Designing a minibinder against HrtA

The target is the putative hemin import ATP-binding protein HrtA: MSNLIFDSVTKIFGEGGSKYVALENINFEAESGQLILVVGPSGSGKTTFLTIAGGLQTPTNGDVKINDSTINSLSKKQQTKLRLEKIGFILQSYNLVPFLTVEEQFKFVDKLKKQNLTEQKLHELLSDLGLLELLKKYPNQLSGGQKQRVAIARALYTDPDYILADEPTAALDTDRSMKVIELLRDLAHKRNKIIIVVTHDLRLKDMADKVYQIIDGKMTILEK

The starting binder is: MTEKQFKKLVKLLVKFNKEQLKKLGIEEEDISKYDDDDEIYAFMALDVISENEKSNKEIKKIFD

The two are predicted to dock like this:
Amino acid sequence: MSNLIFDSVTKIFGEGGSKYVALENINFEAESGQLILVVGPSGSGKTTFLTIAGGLQTPTNGDVKINDSTINSLSKKQQTKLRLEKIGFILQSYNLVPFLTVEEQFKFVDKLKKQNLTEQKLHELLSDLGLLELLKKYPNQLSGGQKQRVAIARALYTDPDYILADEPTAALDTDRSMKVIELLRDLAHKRNKIIIVVTHDLRLKDMADKVYQIIDGKMTILEK
Amino acid sequence: MTEKQFKKLVKLLVKFNKEQLKKLGIEEEDISKYDDDDEIYAFMALDVISENEKSNKEIKKIFD
């Protein structure tokens, strides 16, 4: 069982008179098997929250704990290993490495990390996502939805405990947005993952297991 | 893909990732923690690389 905890996290950017408080005293909790939404308007601190959760930024104050380890207390090597082994990212643009086929996207990951999903488990994931027929295709031969599913599969290929998604539906209409969130929720439940989606889209709240709101750097839990 | 092509691609992806992290507002102190030759850092570049015409052109040159 995995968890992710923010304990009184504050993030301040800049110095002197240009200081900007991006996050103020954030408390947050997630456990394995949950799809969690963090909802807020542009400029609310959503991306800052997500990048701190992913170990890409250091909080000014407070602690981020993955299981029982405080990220900031880890050495540089330990933090790098944590990101590689435990954390997957899905970004709004669904970027794939151009000029590599779908199957080559996964082979490229193999050159970077050695202990990924087994061949059998990758086959199952690709089957679940409807990608088995697309392995020889290049990104420019894929629909937007197909690129999206390849990017999701790539994030899961390293077998992370935590998937962090930054506005994964921002470029999509309502029907497609709902399908993406449903897919991520089903993956969280079926594969016992923590999946955190930051979004401005309140229409998605009923699909999540837990919903937090962030406004002007302050976070509250929302009642479903 | 050859080993030479792989190394060139990793270096290019690390460059793009650092540019994207700056655009996201991540401070230089945090960006400087990433080793330029760290293959793990290049893996994260796959998650933040921006698809644009200039980036694609640079990547294409590696495969020519």

All structures and effects of substitutions described here are inferred from computational predictions rather than measured.

Round 1 makes Y34I/M44L/S50P in the starting binder, our first reference. Y34 rests on target R83, M44 in helix 3 on target L56, R83 and F89, and loop residue S50 grazes target N95. The set is predicted to be tolerated, leaving the reference unchanged. All three new residues make only glancing contact, suggesting that the lost packing is dispensable here.

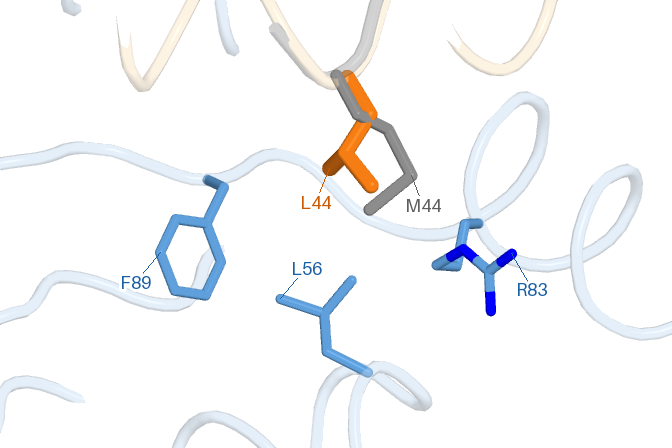
M44L is shown with the old side chain in gray, the new one in orange and target L56, R83 and F89 in blue. In every panel, a dashed line is a polar contact in that particular model; the text goes by what most predictions agree on, which may be fewer bonds.

Round 2 tries L13K/E27A. L13 in helix 1 lies against target F108, while loop residue E27 forms a salt bridge with target K11 and touches target F13. The pair is predicted to be severely damaging. The binder can no longer be placed reliably. A charge on a hydrophobic surface, a missing salt bridge, or both could be responsible.

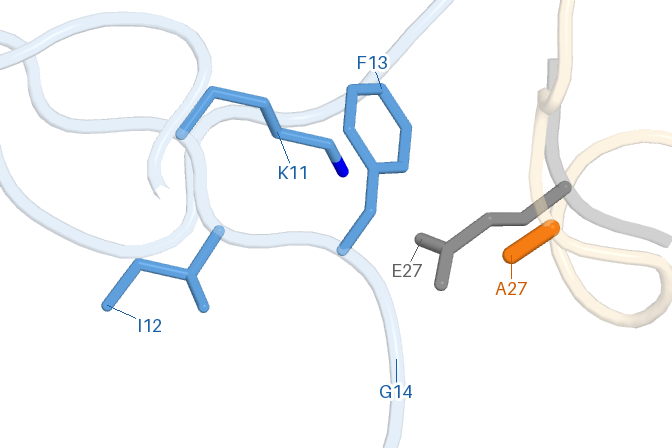
E27A is shown with target K11, I12, F13 and G14.

Round 3 combines V48I/S50P. V48 in helix 3 contacts target L91, and S50 brushes target N95. Predicted to be tolerated without benefit, the substitutions are not kept. The contacts stay the same, which fits so modest a change.

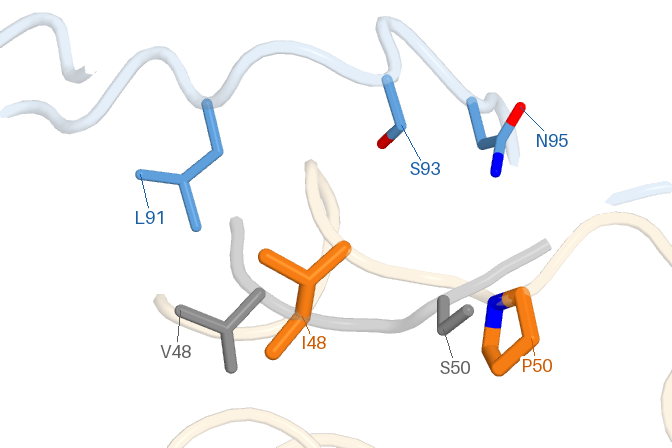
V48I/S50P is shown with target L91, S93 and N95.

Round 4 introduces D47Q/V48I/S55L. In helix 3, D47 lies on target F89 and V48 on target L91, while S55 in helix 4 has no stable partner. The combination is predicted to be advantageous and becomes the reference. Q47 adds a hydrogen bond to the backbone of target F89, I48 moves onto that residue, and L55 remains unengaged. Since V48I brings no gain in round 3, glutamine is the likeliest contributor, though it is not tested alone. A neutral amide should cost less to bury than a carboxylate.

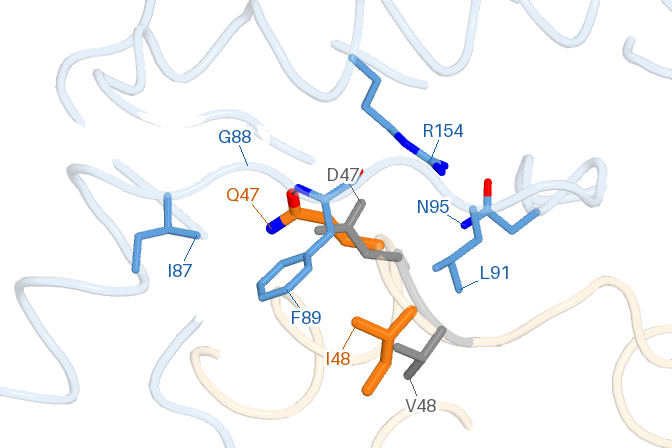
D47Q/V48I is shown with target residues including G88, F89 and L91.

Round 5 tests L9F/E27D/I40M. L9 in helix 1 touches target F108, E27 engages target K11 and F13, and I40 in helix 3 meets target T80 and L84. The prediction is that these substitutions are damaging. D27 keeps the salt bridge, and F9 and M40 reach additional residues, but binder Y34 and D36 lose their links to target G55, R83 and K76. The new side chains may fit at their neighbors' expense.

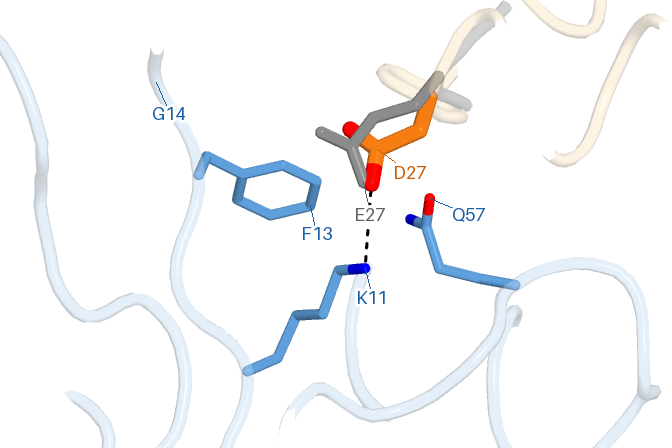
E27D is shown with target K11, F13, G14 and Q57.

Round 6 makes Q47E/E51P. Q47 bonds to the backbone of target F89, and loop residue E51 uses its own backbone to bond to target S93. Together they are predicted to be highly damaging. E47 retains its hydrogen bond, whereas P51 merely rests against target S93 and Y94. Proline restricts the loop and cannot donate a backbone hydrogen bond, which may compound the cost of restoring a charge at position 47.

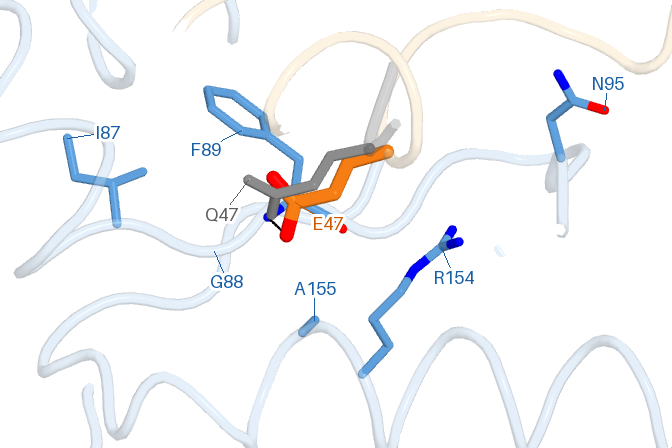
Q47E is shown with target residues including F89, R154 and A155.

Round 7 brings in L13R/E39R/F63Y. L13 contacts target F108, E39 in helix 3 target L112, and F63 in helix 4 target F99 and L100. The predicted effect is severely damaging, and no trustworthy placement emerges. As in round 2, a positive charge at position 13 is a suspect, but the other substitutions could also be to blame.

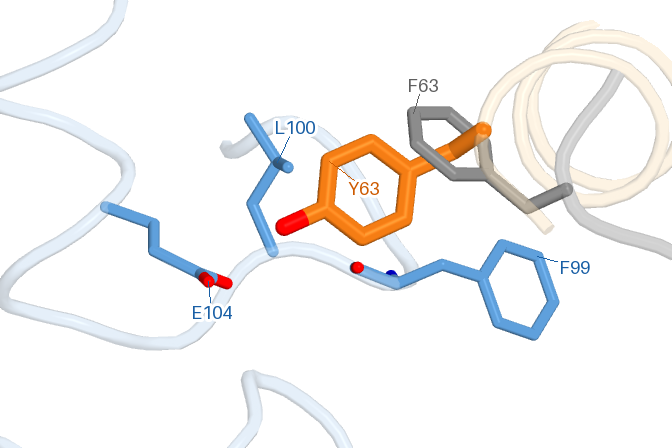
F63Y, with the variant laid onto the earlier design's pose, is shown with target F99, L100 and E104.

Round 8 tries F43L/L46V/K60I. In helix 3, F43 sits among target L84, V109, L112 and T158, and L46 meets target F108 and R154. K60 in helix 4 leans on target F99. This set is predicted to be strongly damaging. L43 loses target L84 and T158, I60 disengages, and V46 keeps the same partners. Shrinking neighboring side chains may underfill this hydrophobic patch, and valine also suits a helix less well than leucine.

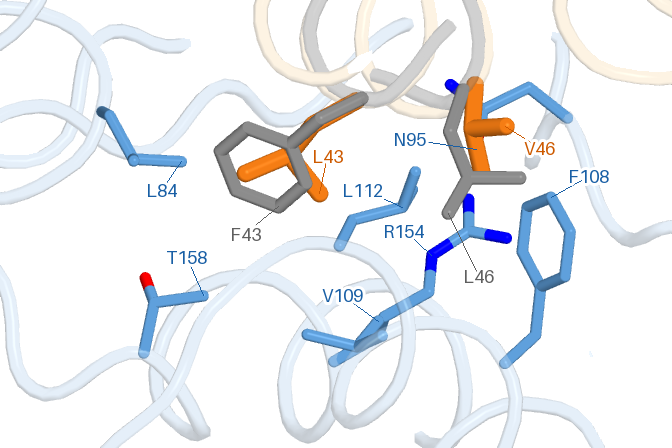
F43L/L46V is shown with target residues including L84, F108, L112 and R154.

Round 9 tests L24F/E27Y/I49W. L24 in helix 1 skims target T47, E27 pairs with target K11, and loop residue I49 grazes target L91 and N95. The three aromatics are predicted to be very damaging. W49 gains a backbone hydrogen bond to target N95, but F24 and Y27 find no steady partner, and binder D30 loses contacts with target Q57 and T58. Added bulk and the lost salt bridge probably loosen this edge.

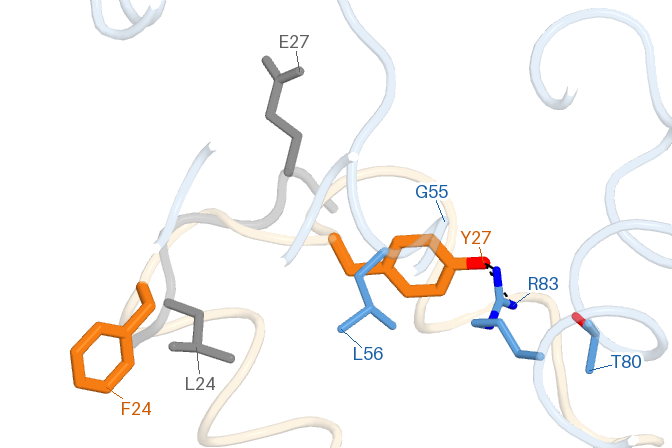
E27Y/L24F, with the old binder laid onto the new pose, is shown with target G55, L56, T80 and R83.

Round 10 pairs I48V/E51P. I48 lies against target F89, and the E51 backbone bonds to target S93. The change is predicted to be damaging. V48 touches target F89 and L91, while P51 again gives up the hydrogen bond. Valine and isoleucine seem interchangeable in round 3, so proline is the likelier cause.

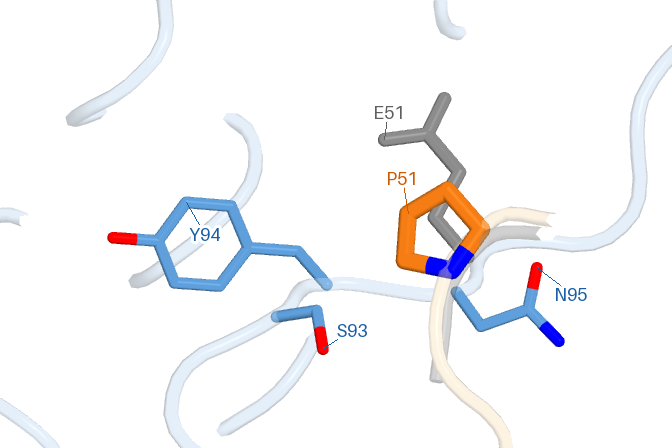
E51P is shown with target S93, Y94 and N95.

Round 11 alters three loop positions with I26V/Y34I/S50P. I26 nestles against target T51, L56 and Q57, Y34 engages target G55 and R83, and S50 brushes target L91 and S93. This trio is predicted to be advantageous and is carried forward as the reference. V26 keeps the same partners, I34 lets go, and P50 settles on target S93. Helix 1 also trades contacts, with L13 reaching target L112. Y34I and S50P appear earlier without benefit, and the contacts do not clearly explain this gain.

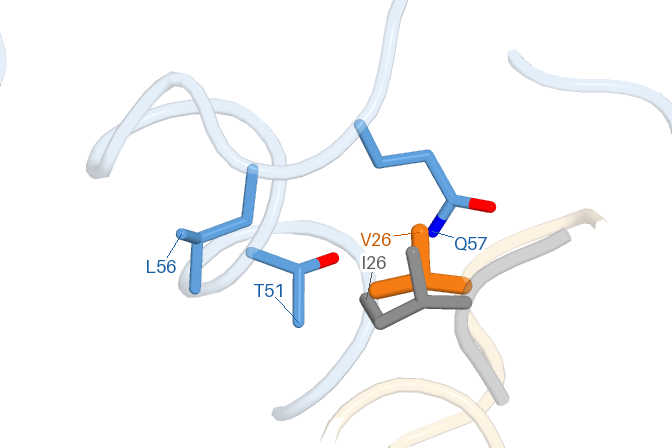
I26V is shown with target T51, L56 and Q57.

Round 12 makes M44L/Q47E/K60A. M44 touches target L56, L84 and F89, Q47 target F89 and A155, and K60 target F99. A damaging effect is predicted. L44 loses target L56, E47 keeps its hydrogen bond but loses target A155, and A60 still reaches its partner. Binder I49 also loses its backbone bond to target N95. The result fits a preference for a neutral residue at position 47, without isolating it.

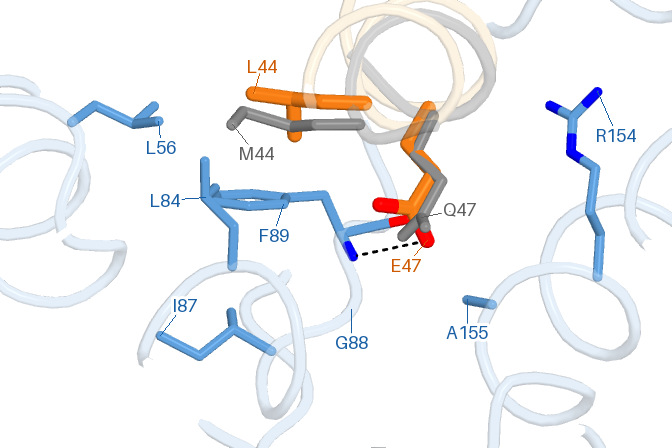
Q47E/M44L is shown with target residues including L56, L84, F89 and A155.

Round 13 changes helix 3 with I40S/F43L. I40 now lies against target K81, L84 and E85, and F43 against target V109, K113 and T158. The pair is predicted to be advantageous, so it enters the reference. S40 hydrogen-bonds to target R83, and L43 fits against target L84, K113 and T158. Nearby, binder D35 gains a salt bridge to target K76, and binder D38 a hydrogen bond to target T80. A small polar residue may let this region seat better. F43L also belongs to the damaging set of round 8, so its context probably matters.

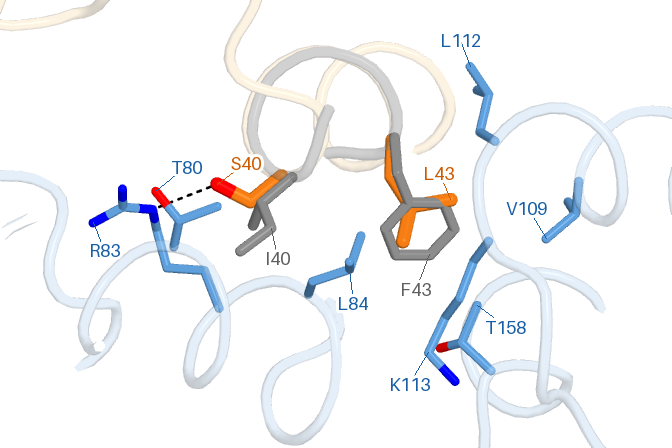
F43L/I40S is shown with target residues including T80, R83, L84 and T158.

Round 14 tries L13W/V26H/S40Y. L13 contacts target L112, V26 target T51, L56 and Q57, and S40 target T80, R83 and L84. These larger residues are predicted to be severely damaging. The binder shifts: W13 makes only faint contact, H26 trades its packing for a bond to the backbone of target L56, and Y40 retains only target L84. The sites probably lack room for such rings.

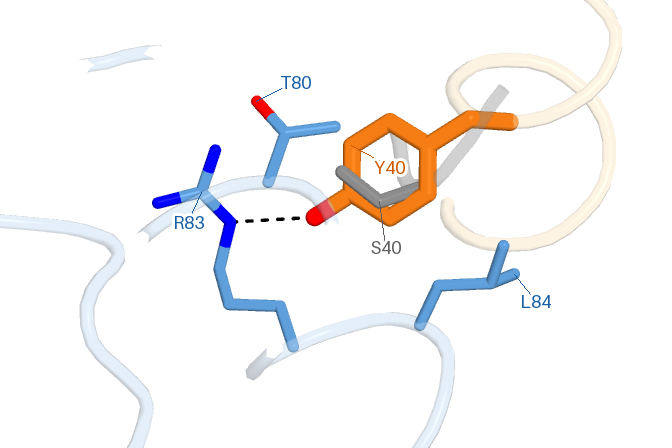
S40Y is shown with target T80, R83 and L84.

Round 15 tests D38N/L46N/P50Y. Loop residue D38 bonds to target T80 and pairs with target R83, L46 covers target F108, V109 and L112, and P50 skims target S93 to N95. The set is predicted to be highly damaging. N38 loses the salt bridge, N46 loses target V109 and L112, and Y50 hardly engages. Removing a paired charge and putting an amide on a hydrophobic patch are both plausible costs.

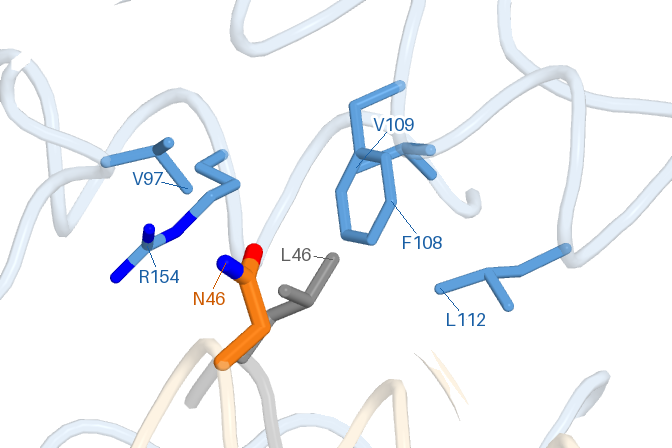
L46N is shown with target V97, F108, V109, L112 and R154.

Round 16 introduces K33W/D38I/I48L. The backbone of K33 in helix 2 bonds to target K76, D38 engages target T80 and R83, and I48 touches target F89 and L91. The substitutions are predicted to be damaging. W33 rests on target K76 without the bond, L48 keeps the same partners, and I38 detaches. The lost polar contacts offer the simplest explanation.

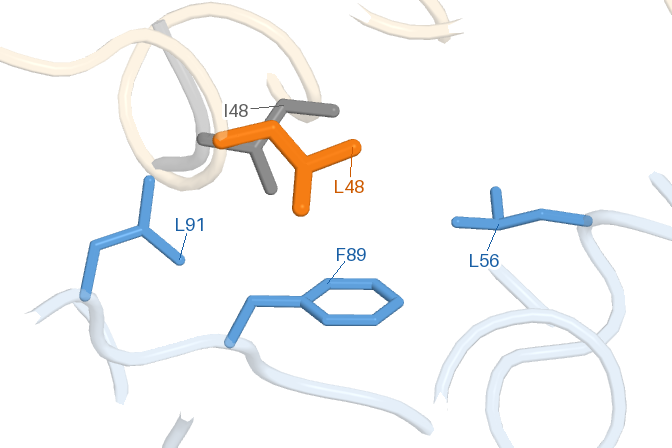
I48L is shown with target L56, F89 and L91.

The best design is the reference from round 13. It carries I26V/Y34I/I40S/F43L/D47Q/V48I/S50P/S55L, which together are predicted to be strongly advantageous over the start, with a confidently modelled interface.

Its sequence is: MTEKQFKKLVKLLVKFNKEQLKKLGVEEEDISKIDDDDESYALMALQIIPENEKLNKEIKKIFD

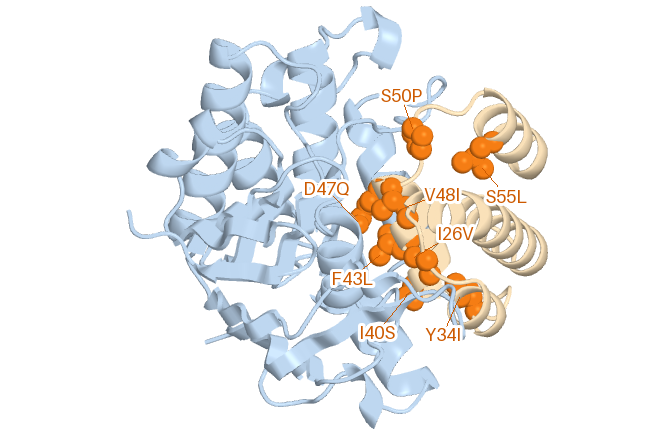
The final complex is shown with the target in pale blue, the binder in pale orange and side chains that differ from the start as orange spheres.

Because every round changes several residues, preferences at single positions remain inferences. The predictions favor an interface centered on binder helix 3, with hydrophobic residues at 43, 44, 46 and 48 covering target L56, L84, F89, L91, F108 and L112. They favor a neutral amide at 47 for the backbone of target F89, and a small polar residue at 40 beside target R83. Around this core, they favor acids at 27 and 38 facing target K11 and R83, leucine at 13 against target L112, and a compact aliphatic residue at 26 against target T51 and L56. They disfavor designs with a positive charge at binder position 13, rings at 13, 26, 27 or 40, a shorter or polar residue at 46, an acid at 47, or proline at 51.